Designing an antibody Fv against a DUF2267 domain-containing protein

One glutamate stands out on the target, a bacterial DUF2267 domain-containing protein: it projects from a helix and meets both chains of the starting antibody.

Target: MNFEKYVANGNLFLKELAEELGVPGDKDRAGRILRAVLHALRRRLTPEEFLDLLAQLPMCIKAIAVDGWRITESPDKSIKHVEDLIHAVMEEDRRTAARDLGNEQHAKEAIKAVIRVIKRHVSDGEIKDVEAELPKQLREFIEEA

Starting Fv: VH: QVQLQESGPGLVKPSETLSLTCTVSGFSLSNSSLHWVRQAPGKGLEWLGVIALSIVTLYNTPFTSRLTISVDTSKNQFSLKLSSVTAADTAVYYCARAKSNSFSHWGQGTLVTVSS VL: EIVLTQSPDFQSVTPKEKVTITCRASQSVDKYLHWYQQKPDQSPKLLIKHASTPASGIPSRFSGSGSGTDFTLTINSLEAEDAATYYCQQSITFPYTFGQGTKLEIK

HC and LC mark the antibody's heavy and light chain residues, numbered sequentially along each chain; unprefixed residues are the target's. The glutamate, E48, hydrogen-bonds to HC S33 and LC Y96, while CDR-H2 covers nonpolar L51, V66 and I71. All structures and outcomes are computed, not measured, so every statement about binding is a prediction. Each design mutates the best one so far, called the parent.

1. HC S33N changes a hydrogen-bond partner of E48, and LC Y32F removes the hydroxyl from a ring lying against T46 and E133. By the model's reckoning, the variant is a stronger binder than the parent, and both mutations carry forward. HC N33 bonds to both E48 and D52, while LC F32 keeps the ring's contacts. An amide bridging carboxylates may explain the gain, though neither mutation is tested alone.

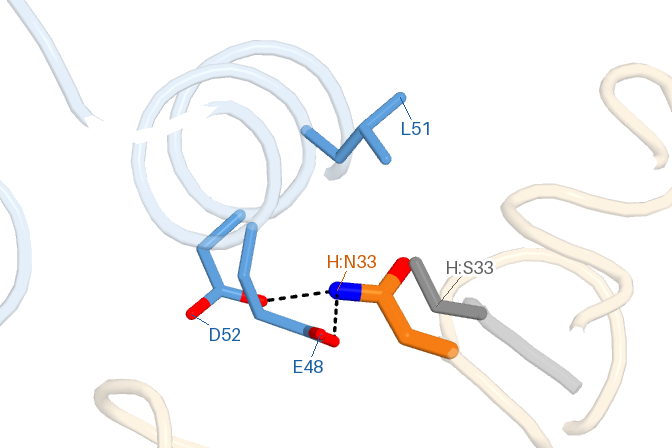
HC S33N beside E48 and D52, with the old side chain gray, the new one orange and target residues blue. Only one of the repeated predictions is pictured each time, with dashes for its possible hydrogen bonds; the text follows the consensus of the predictions, so the two can differ.

2. HC N101Y replaces a CDR-H3 asparagine that bonds to T46 and E133 and touches E48; LC F32L replaces the ring against T46 and E133. The pair likely disfavors complex formation strongly, so the parent stays. The model cannot place this variant reliably, which leaves crowding by the tyrosine only a guess.

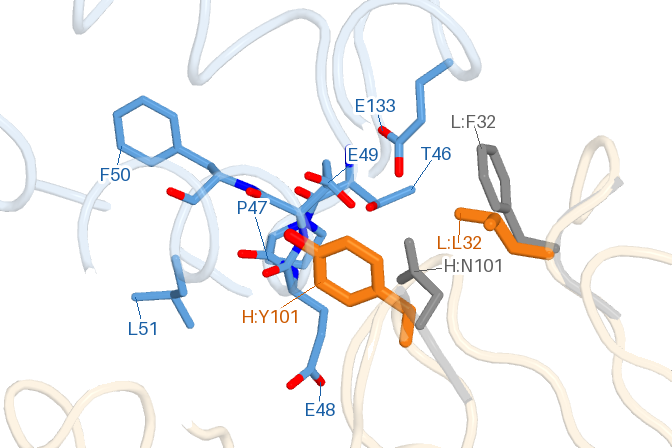
HC N101Y and LC F32L laid onto the parent's pose, near T46, E48 and E133.

3. HC V56I enlarges a side chain resting on V66, and LC T93K replaces a CDR-L3 threonine bonded to the backbone of T72 and E73. Introducing them is predicted to raise binding, and this design becomes the parent. HC I56 stays on V66, while LC K93 lies along T72, E73 and S74. Fuller nonpolar packing may help, as may a positive charge near E73.

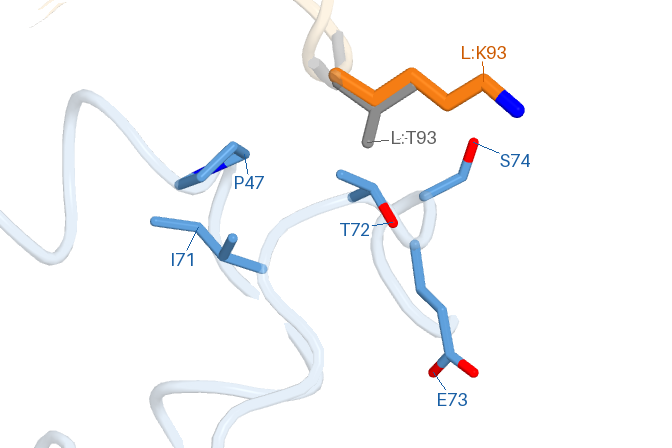
LC T93K beside T72, E73 and S74.

4. HC N101G removes the side chain bonded to T46 and E133, while LC T53E changes a CDR-L2 residue with no lasting target contact. For this pair, predicted binding is higher, and both are kept. HC G101 only grazes E48, and LC E53 remains unengaged. HC S100 gains a hydrogen bond to E49 as HC A98 leaves E48, suggesting that glycine lets CDR-H3 settle differently in a tight space.

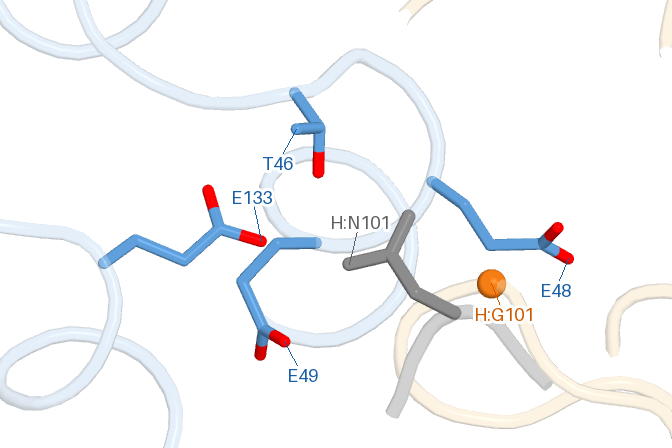
HC N101G near T46, E48, E49 and E133.

5. HC I56L and HC L58V alter CDR-H2 residues that touch V66 and the I71–T72 stretch, respectively. With these mutations, the modeled complex stays about as stable as before, and the parent is retained. HC L56 still meets V66, and HC V58 keeps I71 but loses T72. This patch seems to tolerate modest aliphatic exchanges.

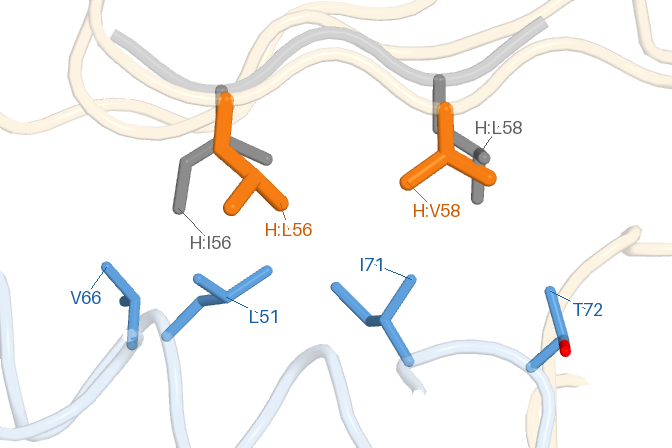
HC I56L and HC L58V beside V66, I71 and T72.

6. HC N31Y and HC I56F put aromatic rings at positions touching A55 and V66, respectively. By the model's reckoning, this variant binds more weakly than the parent. HC Y31 stays on A55, but HC F56 trades V66 for I71, and HC L58 loses T72. A rigid ring may fit against V66 less well than an aliphatic side chain.

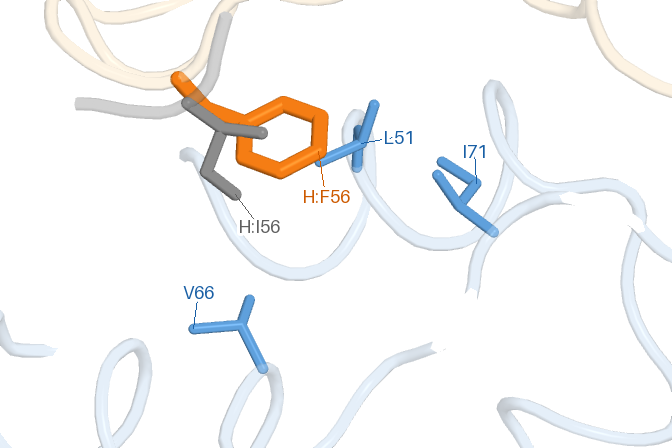
HC I56F among L51, V66 and I71.

7. HC S100N changes a serine that bonds to E49 and, through its backbone, to D52; LC F94L changes a ring on P47 and I71. Together they likely disfavor complex formation by a wide margin. Yet HC N100 keeps those bonds, adds one to D52 and touches D129, while LC L94 keeps its partners. The contacts offer little explanation, although leucine may cover less surface than the ring.

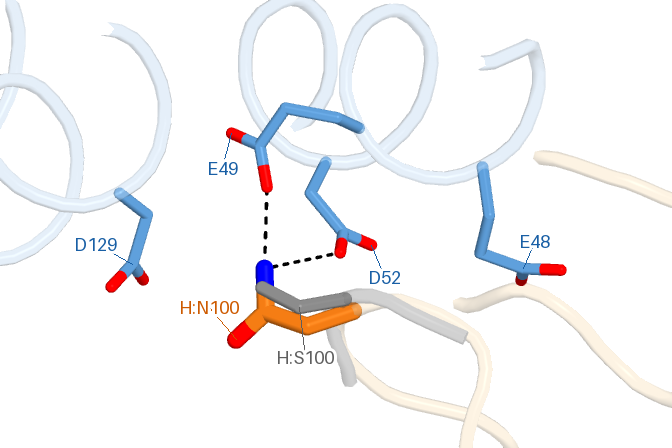
HC S100N near E49, D52 and D129.

8. HC S100Y replaces the same partner of E49 and D52, and LC F32Y restores the hydroxyl on the ring by T46 and E133. Introducing them is expected to lower binding sharply. HC Y100 loses the E49 bond but gains one to E126, while LC Y32 bonds to E49 and the backbone of E133. Stripping water from these acidic groups may cost more than the new bonds repay.

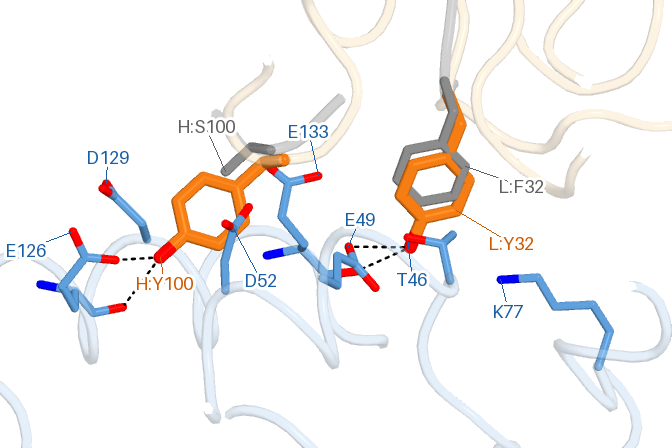
HC S100Y and LC F32Y among E49, D52, E126 and E133.

9. LC F32Y, at the T46 and E133 contact, now comes with LC Y96R, which replaces a tyrosine that leans on E48 and bonds to it. For this pair, computed binding is far lower. LC Y32 bonds to E133 and LC R96 forms a salt bridge with E48, but HC N33 loses hold of E48. Arginine may disrupt the network around the glutamate despite its complementary charge.

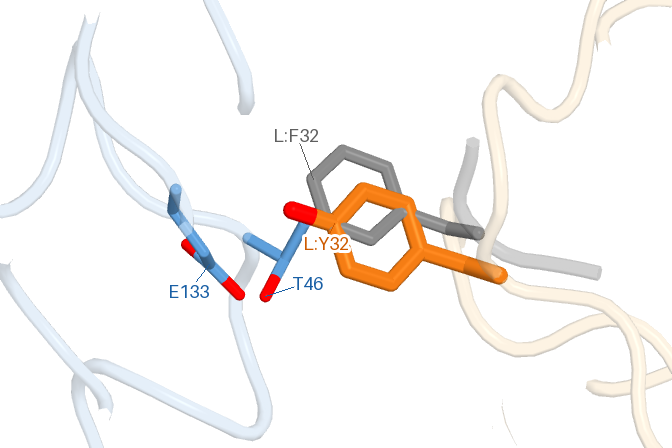
LC F32Y beside T46 and E133.

10. HC N33T replaces the asparagine bridging E48 and D52, and LC P54L changes a CDR-L2 proline with no persistent target contact. Owing to these mutations, the modeled complex weakens. HC T33 touches E48 but makes neither hydrogen bond, and LC L54 gains no contact. Threonine is probably too short to span the carboxylates, though losing proline could also alter CDR-L2.

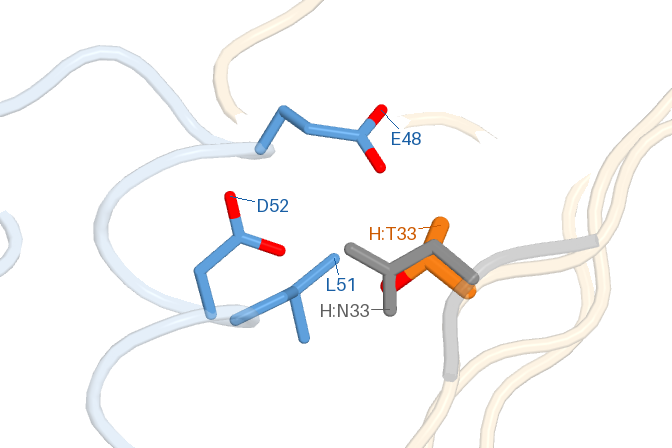
HC N33T beside E48 and D52.

11. HC L58I rebranches the side chain on I71 and T72, and LC F32L removes the ring on T46 and E133. The model reckons this variant a weaker binder than the parent. HC I58 keeps only I71, LC L32 keeps only T46, and LC K31 loses its bond to the backbone of A132. Since design 5 tolerates losing T72, the missing ring is the likelier cause.

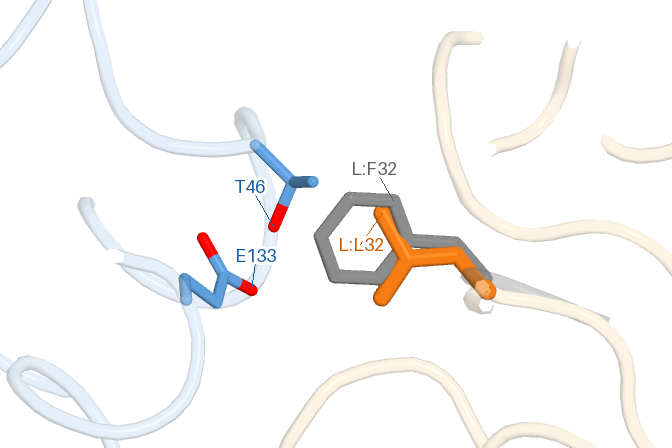
LC F32L beside T46 and E133.

12. LC S91Q lengthens a CDR-L3 serine that just brushes T46, and LC I92L reshapes the side chain on P75. The pair likely disfavors complex formation severely. LC Q91 bonds to T46 and E133, and LC L92 stays on P75, so the contacts do not explain the drop. Recall that design 4 improves while giving up bonds to those same residues.

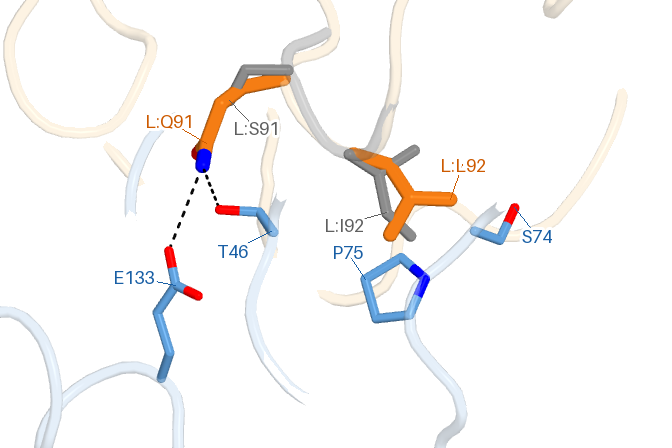
LC S91Q and LC I92L near T46, P75 and E133.

13. LC D30S replaces the salt-bridge partner of K77, and LC Y96L replaces the tyrosine bonded to E48. Introducing them is predicted to lower binding greatly. LC S30 scarcely reaches K77, LC L96 only skims E48, and HC N33 loses its packing there. Contacts gained elsewhere, including a bond from HC S100 to D129, apparently cannot replace the lost polar pairings.

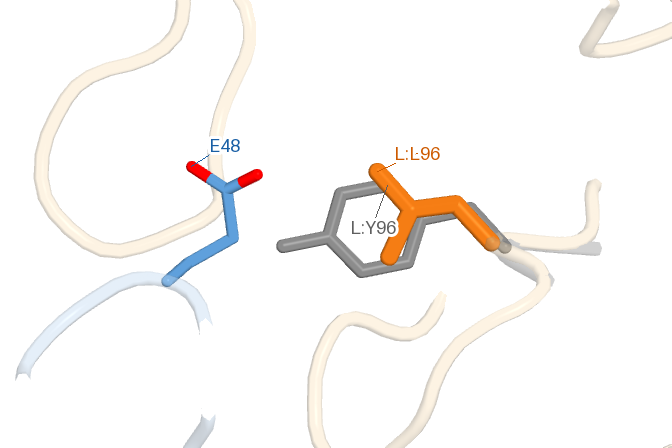
LC Y96L beside E48.

14. HC H35F replaces a histidine hydrogen-bonded to E48, and HC L53Y enlarges a leucine nestled among L51, L54, A55 and K62. For this pair, predicted binding is much lower. No dependable pose emerges, so the reasons are conjecture: phenylalanine cannot donate the hydrogen bond, and tyrosine may overfill the leucine's space.

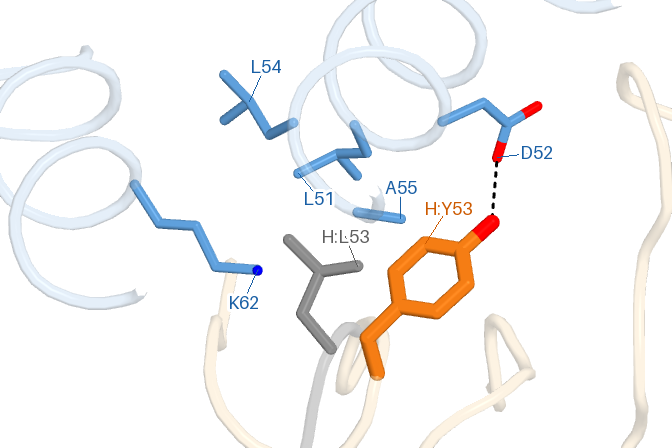
HC L53Y with L51, L54, A55 and K62.

15. HC L53N puts an amide into that same space, and LC K93T reverts the lysine that now lies on E73 and S74. Owing to these mutations, the complex is predicted to weaken. HC N53 bonds to K62 and the backbone of L51 and A55 but loses packing on L51 and L54. LC T93 bonds to the backbone from I71 to E73. Hydrogen bonds seem a poor trade for packing at one or both positions.

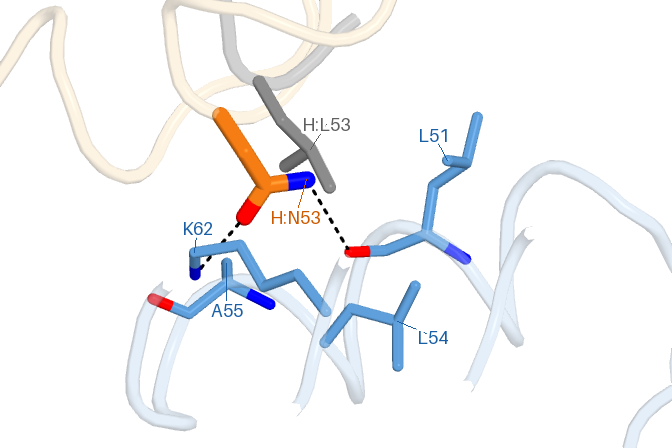
HC L53N with L51, L54, A55 and K62.

The best overall is design 4, predicted to bind far better than the start, with a confidently modeled interface. It carries HC S33N, HC V56I, HC N101G, LC Y32F, LC T53E and LC T93K.

Final Fv: VH: QVQLQESGPGLVKPSETLSLTCTVSGFSLSNSNLHWVRQAPGKGLEWLGVIALSIITLYNTPFTSRLTISVDTSKNQFSLKLSSVTAADTAVYYCARAKSGSFSHWGQGTLVTVSS VL: EIVLTQSPDFQSVTPKEKVTITCRASQSVDKFLHWYQQKPDQSPKLLIKHASEPASGIPSRFSGSGSGTDFTLTINSLEAEDAATYYCQQSIKFPYTFGQGTKLEIK

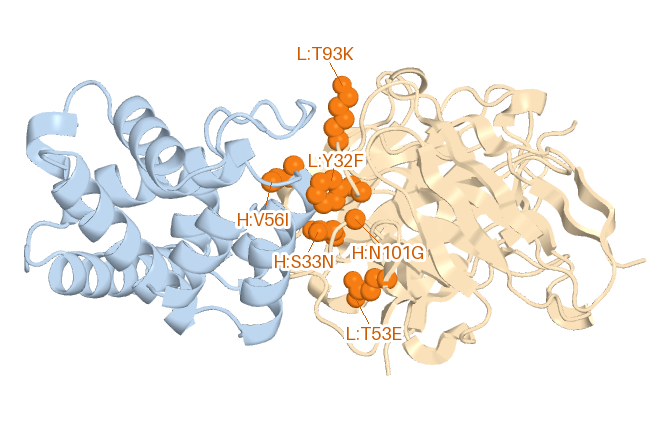
The final complex, target pale blue and binder pale orange, with side chains that differ from the start as orange spheres.

What does this target want? Because the mutations come in pairs, preferences at single positions are inferences. Around E48, the predictions favor hydrogen-bond donors of suitable reach: HC H35, LC Y96 and HC N33, which also spans to D52. Nearby, they favor small CDR-H3 residues, HC S100 and HC G101.

On the nonpolar surface, they favor aliphatic side chains at HC 53, HC 56 and HC 58, with phenylalanine at LC 94 over P47 and I71. At the edges, the favored design sets the ring of LC F32 against T46 and E133, pairs LC D30 with K77 and lays LC K93 along E73 and S74. The predictions discourage aromatic bulk at HC 53, HC 56, HC 100 and HC 101, disturbing the partners of E48, and sacrificing a close fit for extra hydrogen bonds.